Substitutions in an antibody Fv against a putative Se/S carrier protein-like domain

The residue to get your bearings from is a histidine in a short target loop, followed directly by an aspartate and an arginine. The target is a putative Se/S carrier protein-like domain-containing protein from Clostridiaceae, and the sequence may cover just one domain. All structures and binding outcomes here come from computation, and none has been measured.

Target sequence: MSQQGFYVVVFDSTHHAISAEKQLKKEKIAFNVIPTPREITASCGLSIKFNAEVLGTVQKVVEQENIAVKGVYIIEKLHDRKRVTQVS

Starting Fv: VH: QVQLQESGAEVMKPGASVKISCKATGYTSTDTWTEWVKQRPGHGLEWIGEIYLGDGKAYYNEKFKGKATFTADTSSNTAYMQLSSLTSEDSAVYYCARWFKSGYYWGQGTTLTVSS VL: DIELTQSPATLSVTPGDSVSLSCRASQSVDDFFHWYQQKSHESPRLLIKYAKYRESGIPSRFSGSGSGTDFTLSINSVETEDFGMYFCQQRYDSPRTFGGGTKLEIK

Modelled complex:
């Protein structure tokens, strides 16, 4: 029940984003590839959106596969707008 | 180095109103929220509400509607809380807090004493 | 309002001990849950955001865990500067609410 927000992992490059997508598909977890939110300054225009329940798996994959990550962000609803917070 | 400076301690009489300020330095953005928190011994921390600096929209804990009124002045990067019809129950330390890209920061607190 | 129940009310420990502080929410708050420290005569400061992420500048001996309704703050090898009050907060719904606090004091 994540109507209040979701996580986004942002990558240093498109190569790392594509690698992450490939590895995460093997894990059979729910995620989406999205354009990197405009509030986040990044060199890569692709990011991976996911919910809290799979955060541990996403972090494990990124670490195990040596995927270069700019950061992990949470995007949350605040009344009638959103807030983007880097959490790692 | 981001800092939130609140206005100084206040001693007020019952029935009066007071306006507490919260000025941010070291960072300027209107895309931020200022929150207000009350602390009394034995009552812990109570969230009063928050205001979005960019458009001045305020959201209140129902418990404080009619007691607290939030405003903001974007040109001075300052948020305000007015407390009306003061009683001894309003004697407390009042904190402001703000979310910034670099973190979540609290003011030093404003001590309000309401006494005859 | 979402109620947060902190336990225990007081922990008396010797520096070097490891401790856990508990906070239970009256309904799920997902991981929109934070821990604050307040030392005597100071403002609260954010320790752990979103249940598990240390705020910048917070020592690694602090860690958070949990999701939904049950949350734990752990302090591995308590240091003398750690004594004070610890509050949990949910930011899942309005109004934001705090727990009643746990006092960490020297034995």
């Amino acid at each position: 029940m994540s109507q209040q927000g979701f996580y986004v992992v942002v990558f240093d490059s498109t190569h790392h984003a594509i690698s992450a997508e490939k590895q995460l598909k093997k894990e059979k977890i729910a995620f989406n590839v999205i354009p990197t939110p405009r509030e986040i300054t990044a060199s890569c225009g692709l990011s991976i959106k996911f919910n809290a329940e799979v955060l541990g798996t996403v972090q494990k994959v990124v670490e195990q596969e040596n995927i270069a990550v700019k950061g992990v962000y949470i995007i949350e609803k605040l009344h009638d707008r959103k807030r983007v917070t880097q959490v790692s | 180095q981001v800092q939130l400076q609140e206005s100084g301690a206040e001693v007020m009489k019952p029935g009066a109103s007071v306006k507490i300020s919260c000025k941010a330095t070291g960072y300027t953005s209107t895309d931020t929220w200022t929150e207000w928190v009350k602390q009394r011994p034995g009552h812990g921390l109570e969230w009063i509400g928050e205001i979005y600096l960019g458009d001045g929209k305020a959201y209140y804990n129902e418990k404080f509607k009619g007691k607290a009124t939030f405003t903001a002045d974007t040109s001075s990067n300052t948020a305000y809380m007015q407390l009306s019809s003061l009683t001894s129950e309003d004697s407390a330390v009042y904190y402001c807090a703000r979310w910034f890209k670099s973190g979540y920061y609290w003011g030093q607190g404003t001590t309000l004493t309401v006494s005859s | 309002d979402i109620e947060l129940t902190q336990s225990p009310a007081t922990l008396s420990v010797t520096p070097g001990d490891s401790v856990s502080l508990s906070c239970r929410a009256s309904q799920s708050v997902d991981d929109f849950f934070h821990w604050y420290q307040q030392k005597s005569h100071e403002s609260p400061r954010l320790l752990i955001k979103y249940a598990k992420y240390r705020e910048s500048g917070i020592p690694s001996r602090f860690s958070g865990s949990g999701s939904g309704t049950d949350f734990t703050l752990s302090i591995n090898s308590v240091e003398t500067e750690d004594f004070g009050m610890y509050f949990c907060q949910q930011r899942y719904d309005s109004p934001r609410t705090f727990g009643g606090g746990t006092k960490l004091e020297i034995k």

HC and LC mark the binder's heavy and light chains, each numbered sequentially rather than by an antibody scheme. Every mutant is built on the current lead, which is initially the starting Fv, and compared with it.

1. Per the model, LC Y50R/Y53D probably lowers affinity sharply. Both positions are in CDR-L2, where Y50 lies against target I74, E76, T85 and V87 and hydrogen bonds to E76, while Y53 covers target L55, V87 and S88. The mutant cannot be placed reliably on the target. Putting charges over this largely nonpolar surface is a plausible cause, though the two effects cannot be separated.

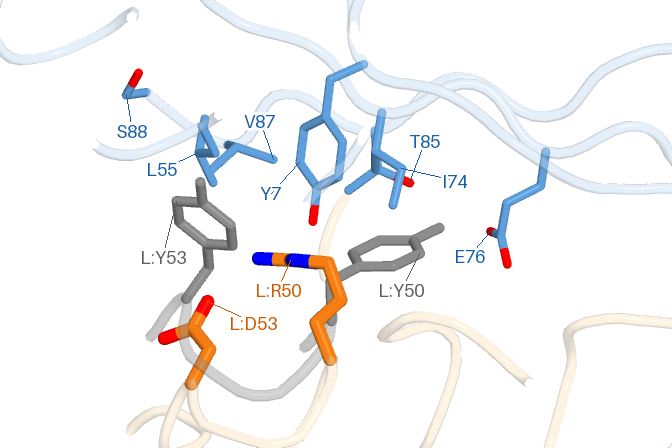
LC Y50R/Y53D near target L55, I74, E76 and V87, with old side chains gray, new ones orange and target residues blue. These views use one predicted model apiece and draw its polar contacts as dashes; the text follows the consensus of the predictions, so the two can differ.

2. With the current lead as the baseline, LC Y53F raises predicted affinity. The ring keeps target L55, V87 and S88 and now also meets target Y7, although LC Y92 loses touch with target Q4. The tyrosine hydroxyl had no hydrogen bond to the target, so a less polar ring presumably suits this patch better. This becomes the current lead.

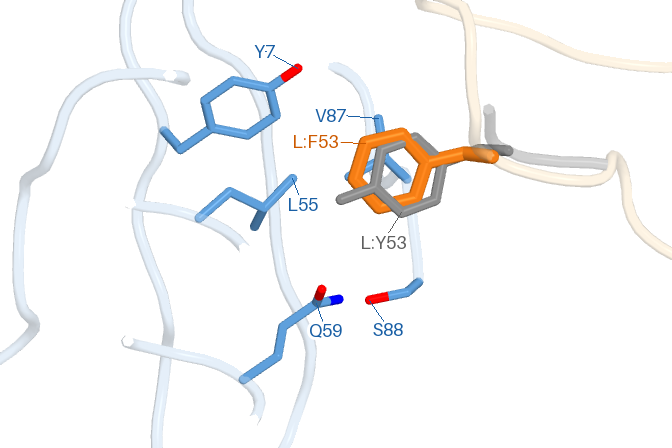
LC Y53F with target Y7, L55, V87 and S88.

3. Carrying LC K49S/R96L, the Fv is predicted to be a much weaker binder. Framework residue K49 hydrogen bonds to the backbone of target Q86 and rests on V87, and the shorter serine does neither. R96 in CDR-L3 only grazes target Q3, L78 and H79, and leucine makes no lasting contact. HC Y59 also loses its hydrogen bond to target D80. The lysine is the more obvious loss, but it is not tested alone.

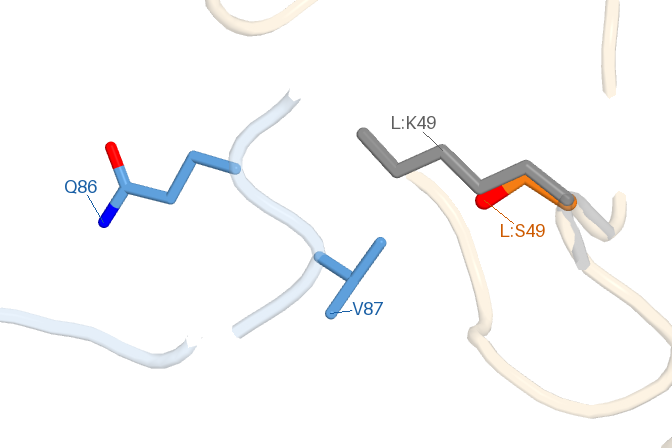
LC K49S with target Q86 and V87.

4. HC W33D with LC Y92H leaves predicted binding essentially unchanged. In CDR-H1, aspartate trades the tryptophan's packing on target L78, H79 and R81 for salt bridges to R81 and R83. Meanwhile HC D55 loses its own bridge to R81, so the new pairing may partly just replace an old one. In CDR-L3, H92 meets target Q4, whereas tyrosine touched S2 and bonded backbone to backbone with Q3. The lead stays as it is.

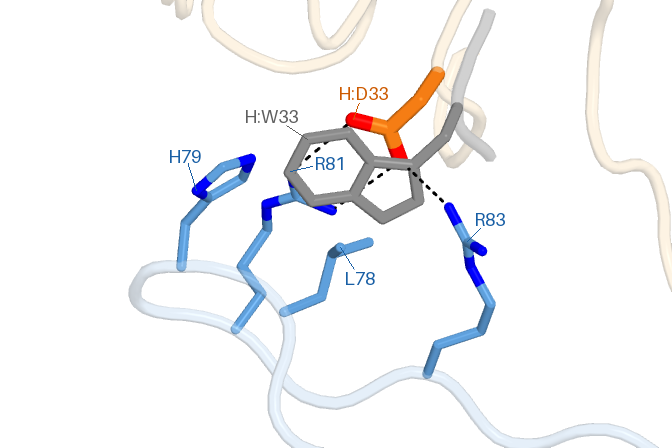
HC W33D with target L78, H79, R81 and R83.

5. The variant with HC K101E and LC F32I/F53L is expected to bind far less tightly than the current lead. K101 in CDR-H3 shares a backbone hydrogen bond with target Q86, while glutamate only brushes T85. In CDR-L1, F32 packs against target Q3, Q4 and E76, but isoleucine hardly reaches I74 and E76. Leucine at 53 retains only target V87. The smaller side chains seem to cover too little, although all three changes could contribute.

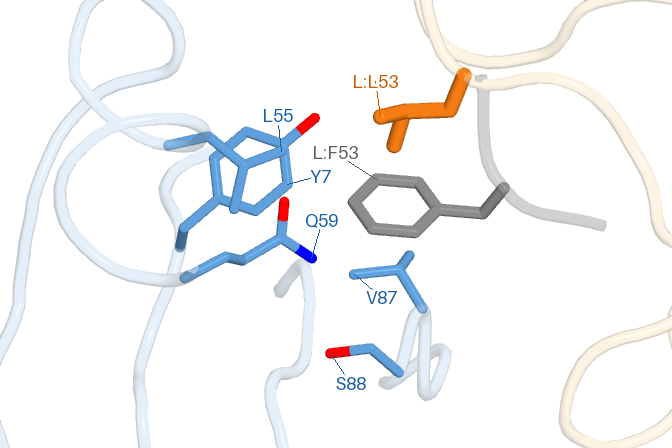
LC F53L with target Y7, L55, V87 and S88.

6. Per the model, HC S102Y with LC K49G/D93F probably lowers affinity. Tyrosine gives CDR-H3 position 102 a contact with target Q86 that serine lacked. In CDR-L3, F93 rests on target S2 in place of the aspartate's hydrogen bond to the M1 backbone. Glycine at 49 gives up both target Q86 and V87, and the added rings apparently do not cover the losses.

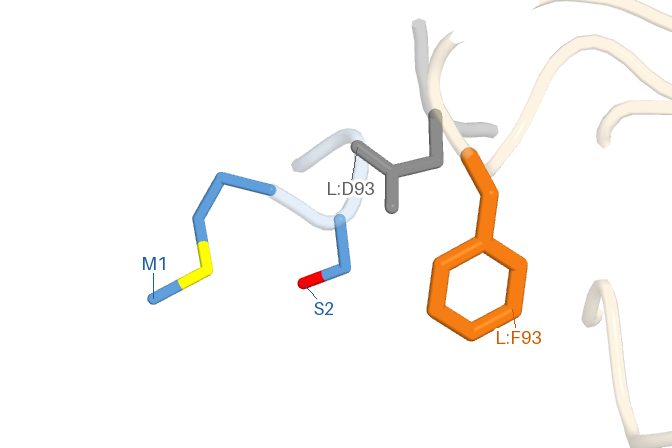
LC D93F with target M1 and S2.

7. Against the current lead, HC K57N with LC K49N cuts predicted affinity steeply. K57 in CDR-H2 forms a salt bridge with target D80, which neutral asparagine cannot replace. N49 leaves target Q86 and V87 and just skims N51, and the Fv settles in a different position. Removing a long, charged side chain from each chain may loosen two separate holds at once.

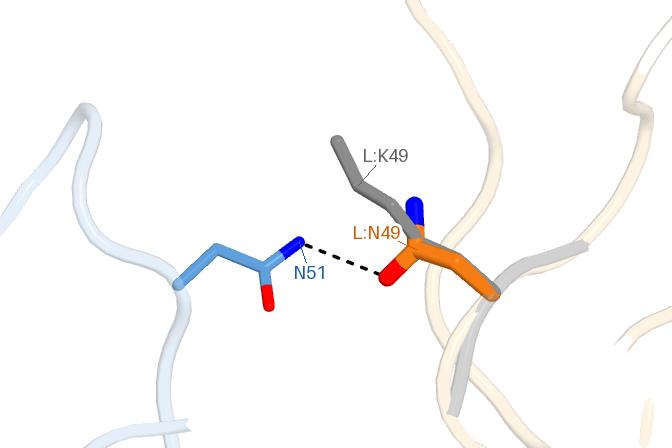
LC K49N near target N51, with the old binder laid onto the new pose.

8. Carrying HC W99M and LC K49S/F53M, the Fv is probably a far weaker binder in the model. Methionine in CDR-H3 still lies against target R83, but has no aromatic face to offer the arginine. S49 again loses target Q86 and V87. M53 keeps only V87, just as leucine did, which suggests that hydrophobicity without a ring is not enough to span this patch.

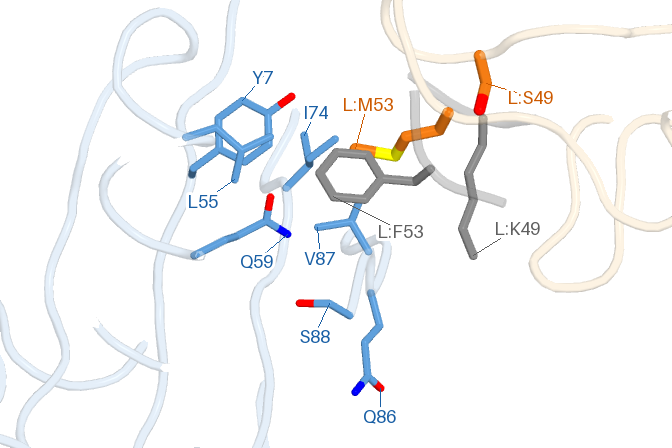
LC K49S/F53M with target Y7, L55, Q86 and V87.

9. HC E50R/Y59R with LC R96G greatly weakens predicted binding. In CDR-H2, E50 hydrogen bonds to target H79, and Y59 packs against that histidine while hydrogen bonding to D80. LC R96 makes only glancing contacts. No dependable pose emerges, so there are no new contacts to read. Two arginines near a loop flanked by target R81 and R83 could well bring repulsion and crowding.

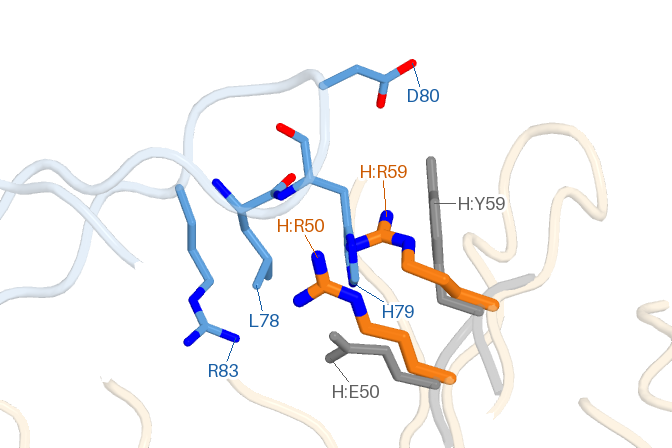
HC E50R/Y59R near target H79, D80 and R83, with the mutant laid onto the earlier design's pose.

10. Taken alone, LC F32Y is predicted to bind much less tightly than the current lead. Phenylalanine sits against target Q3, Q4 and E76. Tyrosine keeps Q4, exchanges the others for I74 and adds a hydrogen bond to the G5 backbone. These contacts do not explain so large a drop, and they show that an extra hydrogen bond guarantees nothing.

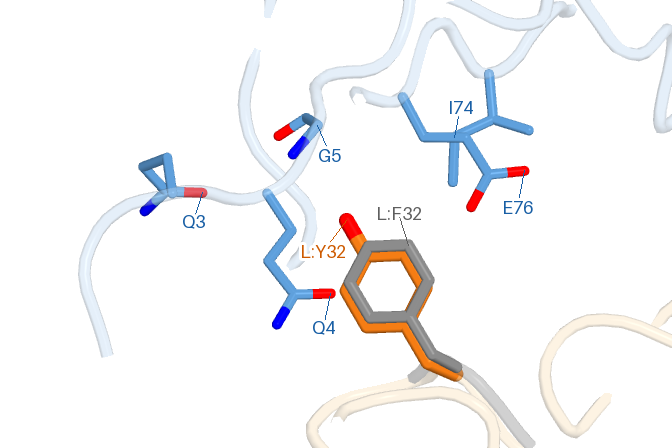
LC F32Y with target Q3, Q4, G5, I74 and E76.

11. Per the model, HC E50M/D55W with LC F53M probably lowers affinity a great deal. The CDR-H2 substitutions remove the carboxylates that hydrogen bond to target H79 and pair with R81, and the LC loses its ring over target Y7, L55, V87 and S88. The model finds no convincing placement. Nonpolar side chains look ill suited to that charged loop, but F53M may share the blame.

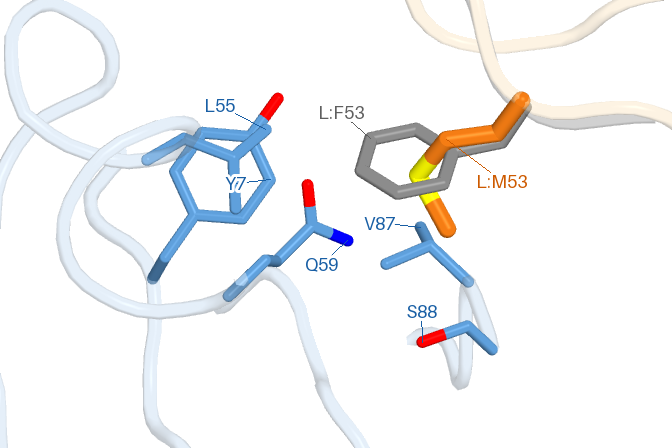
LC F53M near target Y7, L55, V87 and S88, with the mutant laid onto the earlier design's pose.

12. With the current lead as the baseline, HC W33D with LC Y92F/D93S keeps predicted affinity about level. As in mutant 4, D33 bridges to target R81 and R83 while HC D55 loses R81. F92 moves from target S2 and Q3 to Q4, and S93 drops the hydrogen bond to M1. The repeat suggests that charge pairing can stand in for packing at HC 33. None of these substitutions is kept.

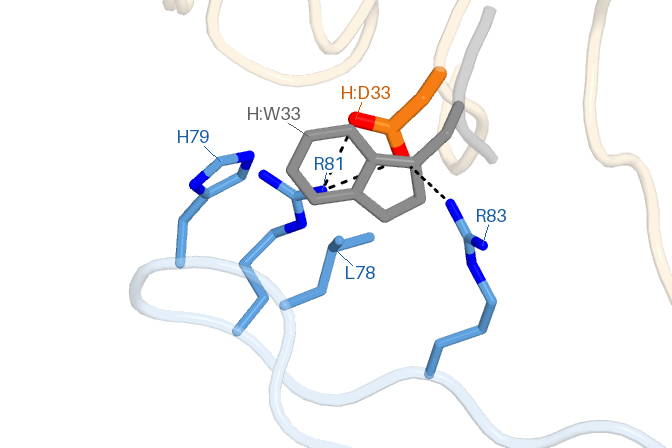
HC W33D with target L78, H79, R81 and R83.

13. Carrying HC Y52R/W99S and LC K49D, the Fv is expected to be a much weaker binder. Y52 in CDR-H2 and W99 pack against target R81 and R83 respectively, a sensible pairing because aromatic faces suit arginine. The mutant puts a like charge at the first, strips the ring from the second and reverses the lysine that reaches target Q86. Its pose is too uncertain to say which matters most.

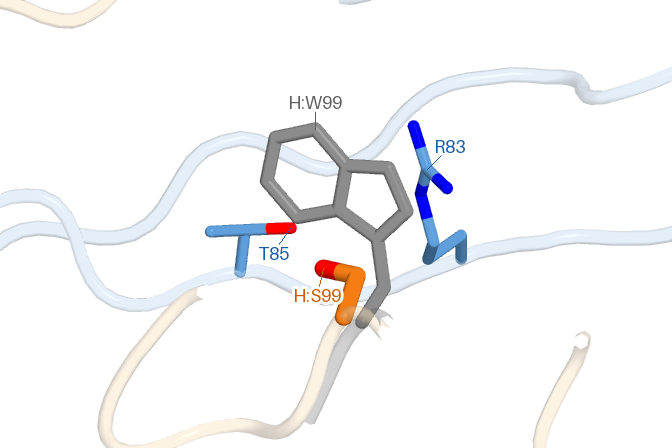
HC W99S near target R83 and T85, with the mutant laid onto the earlier design's pose.

14. LC F32G strongly weakens predicted binding. The packing on target Q3, Q4 and E76 dwindles to a faint touch on Q4, and the Fv shifts, with LC D30 now against Q4. Since tyrosine also fares badly on its own, position 32 seems to need the particular size and nonpolar edge of phenylalanine.

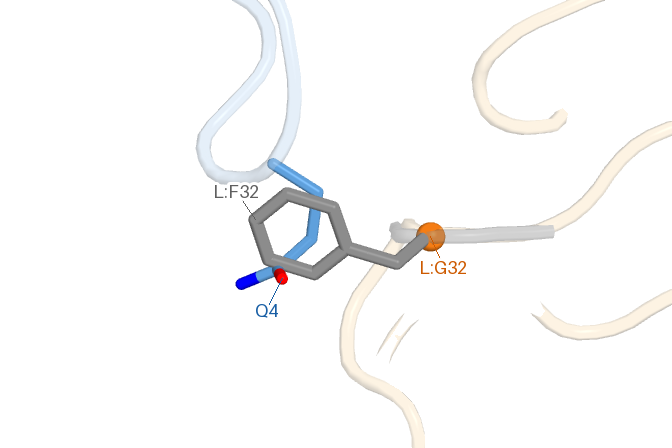
LC F32G near target Q4, with the old binder laid onto the new pose.

15. The variant with HC Y52G and LC R91K is predicted to bind less tightly than the current lead. R91 in CDR-L3 sits close to target R83, a like-charge pairing that disappears with lysine, which only grazes target Q3. However, glycine at 52 nearly abandons target R81, and HC Y59 loses its hydrogen bond to D80. Any relief from repulsion seems to be outweighed.

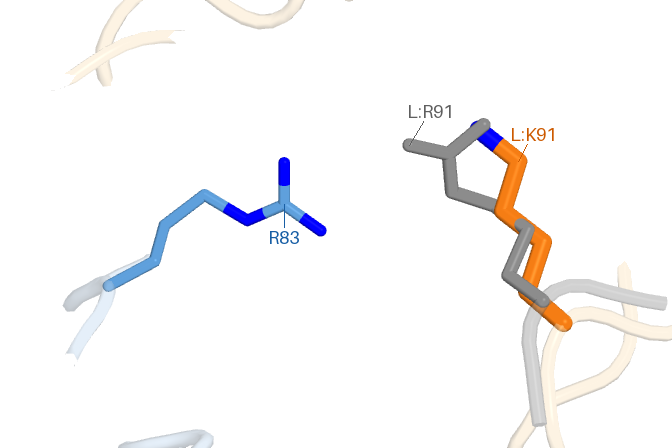
LC R91K with target R83.

16. Per the model, HC G103E with LC D31F probably boosts affinity. In CDR-L1, D31 hardly touches target Y7 and A52, whereas phenylalanine packs against both and against I74, a natural setting for a ring. Neither glycine nor glutamate at CDR-H3 position 103 holds a target contact, but neighboring S102 gains target T85 and a hydrogen bond to the Q86 backbone. Either substitution could therefore contribute, and both enter the current lead.

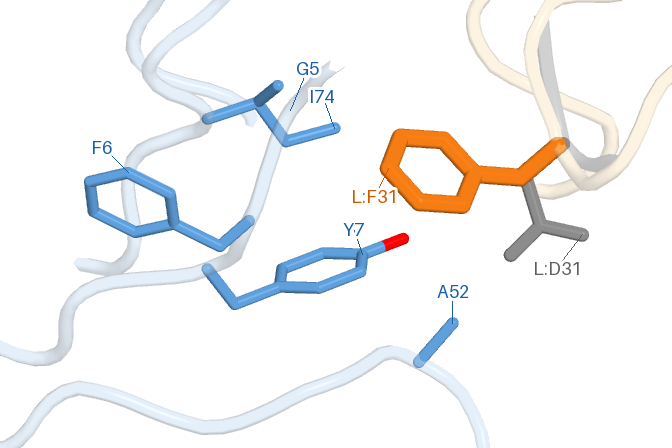
LC D31F with target Y7, A52 and I74.

17. With the current lead as the baseline, HC W33F with LC D30E/P95T raises predicted affinity. F33 keeps the packing on target L78, H79 and R81 with a smaller ring. In CDR-L1, the longer E30 hydrogen bonds to target S2, where aspartate had no stable contact. Position 95 in CDR-L3 has no lasting target contact either way. LC Y92 also moves from target S2 to Q4, adding a hydrogen bond through its backbone. The credit cannot be divided, and all three are kept.

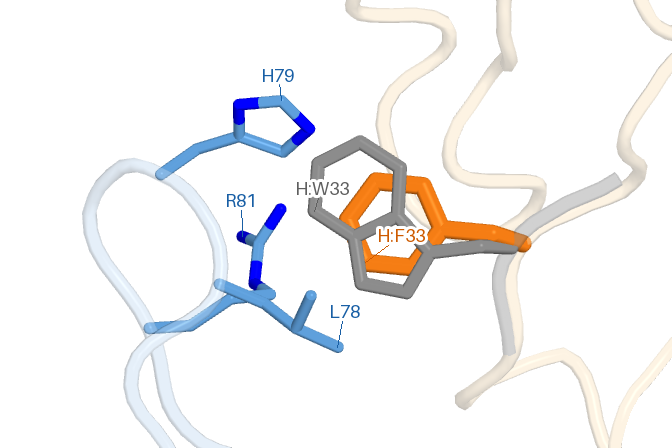
HC W33F with target L78, H79 and R81.

Mutant 17 is the best design overall, carrying HC W33F/G103E and LC D30E/D31F/Y53F/P95T. It is predicted to bind far better than the starting Fv, and its interface is modelled with confidence.

Final Fv: VH: QVQLQESGAEVMKPGASVKISCKATGYTSTDTFTEWVKQRPGHGLEWIGEIYLGDGKAYYNEKFKGKATFTADTSSNTAYMQLSSLTSEDSAVYYCARWFKSEYYWGQGTTLTVSS VL: DIELTQSPATLSVTPGDSVSLSCRASQSVEFFFHWYQQKSHESPRLLIKYAKFRESGIPSRFSGSGSGTDFTLSINSVETEDFGMYFCQQRYDSTRTFGGGTKLEIK

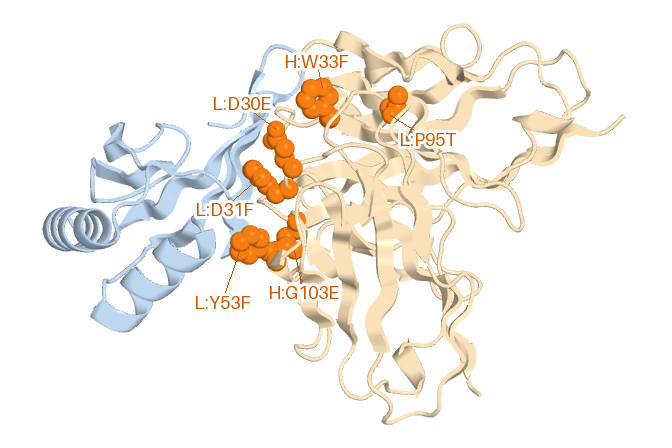
The whole final complex, with the target pale blue, the binder pale orange and side chains that differ from the start as orange spheres.

So what does this target want? On the LC side, the predictions favor aromatic rings over the surface formed by target Y7, A52, L55, I74 and V87: F31, F53 and Y50, which also hydrogen bonds to target E76 and T85. LC F32 belongs against target Q4, with E30 and Y92 nearby at the target's N terminus. The evidence is cleanest at LC 32 and 53, where single substitutions favor phenylalanine over tyrosine. LC K49, beside target V87, looks worth keeping, since every mutant replacing it falls behind, though always alongside other changes.

On the HC side, the predictions favor rings and complementary charges around target residues 78 to 83. That means E50 and Y59 at target H79, K57 at D80, Y52 and D55 at R81, and W99 at R83. HC 33 is more permissive, with phenylalanine in the best design and aspartate apparently tolerated. The predictions argue against charges at LC 50 and 53, smaller or nonaromatic replacements for the LC rings, and added arginines facing the target's histidine loop.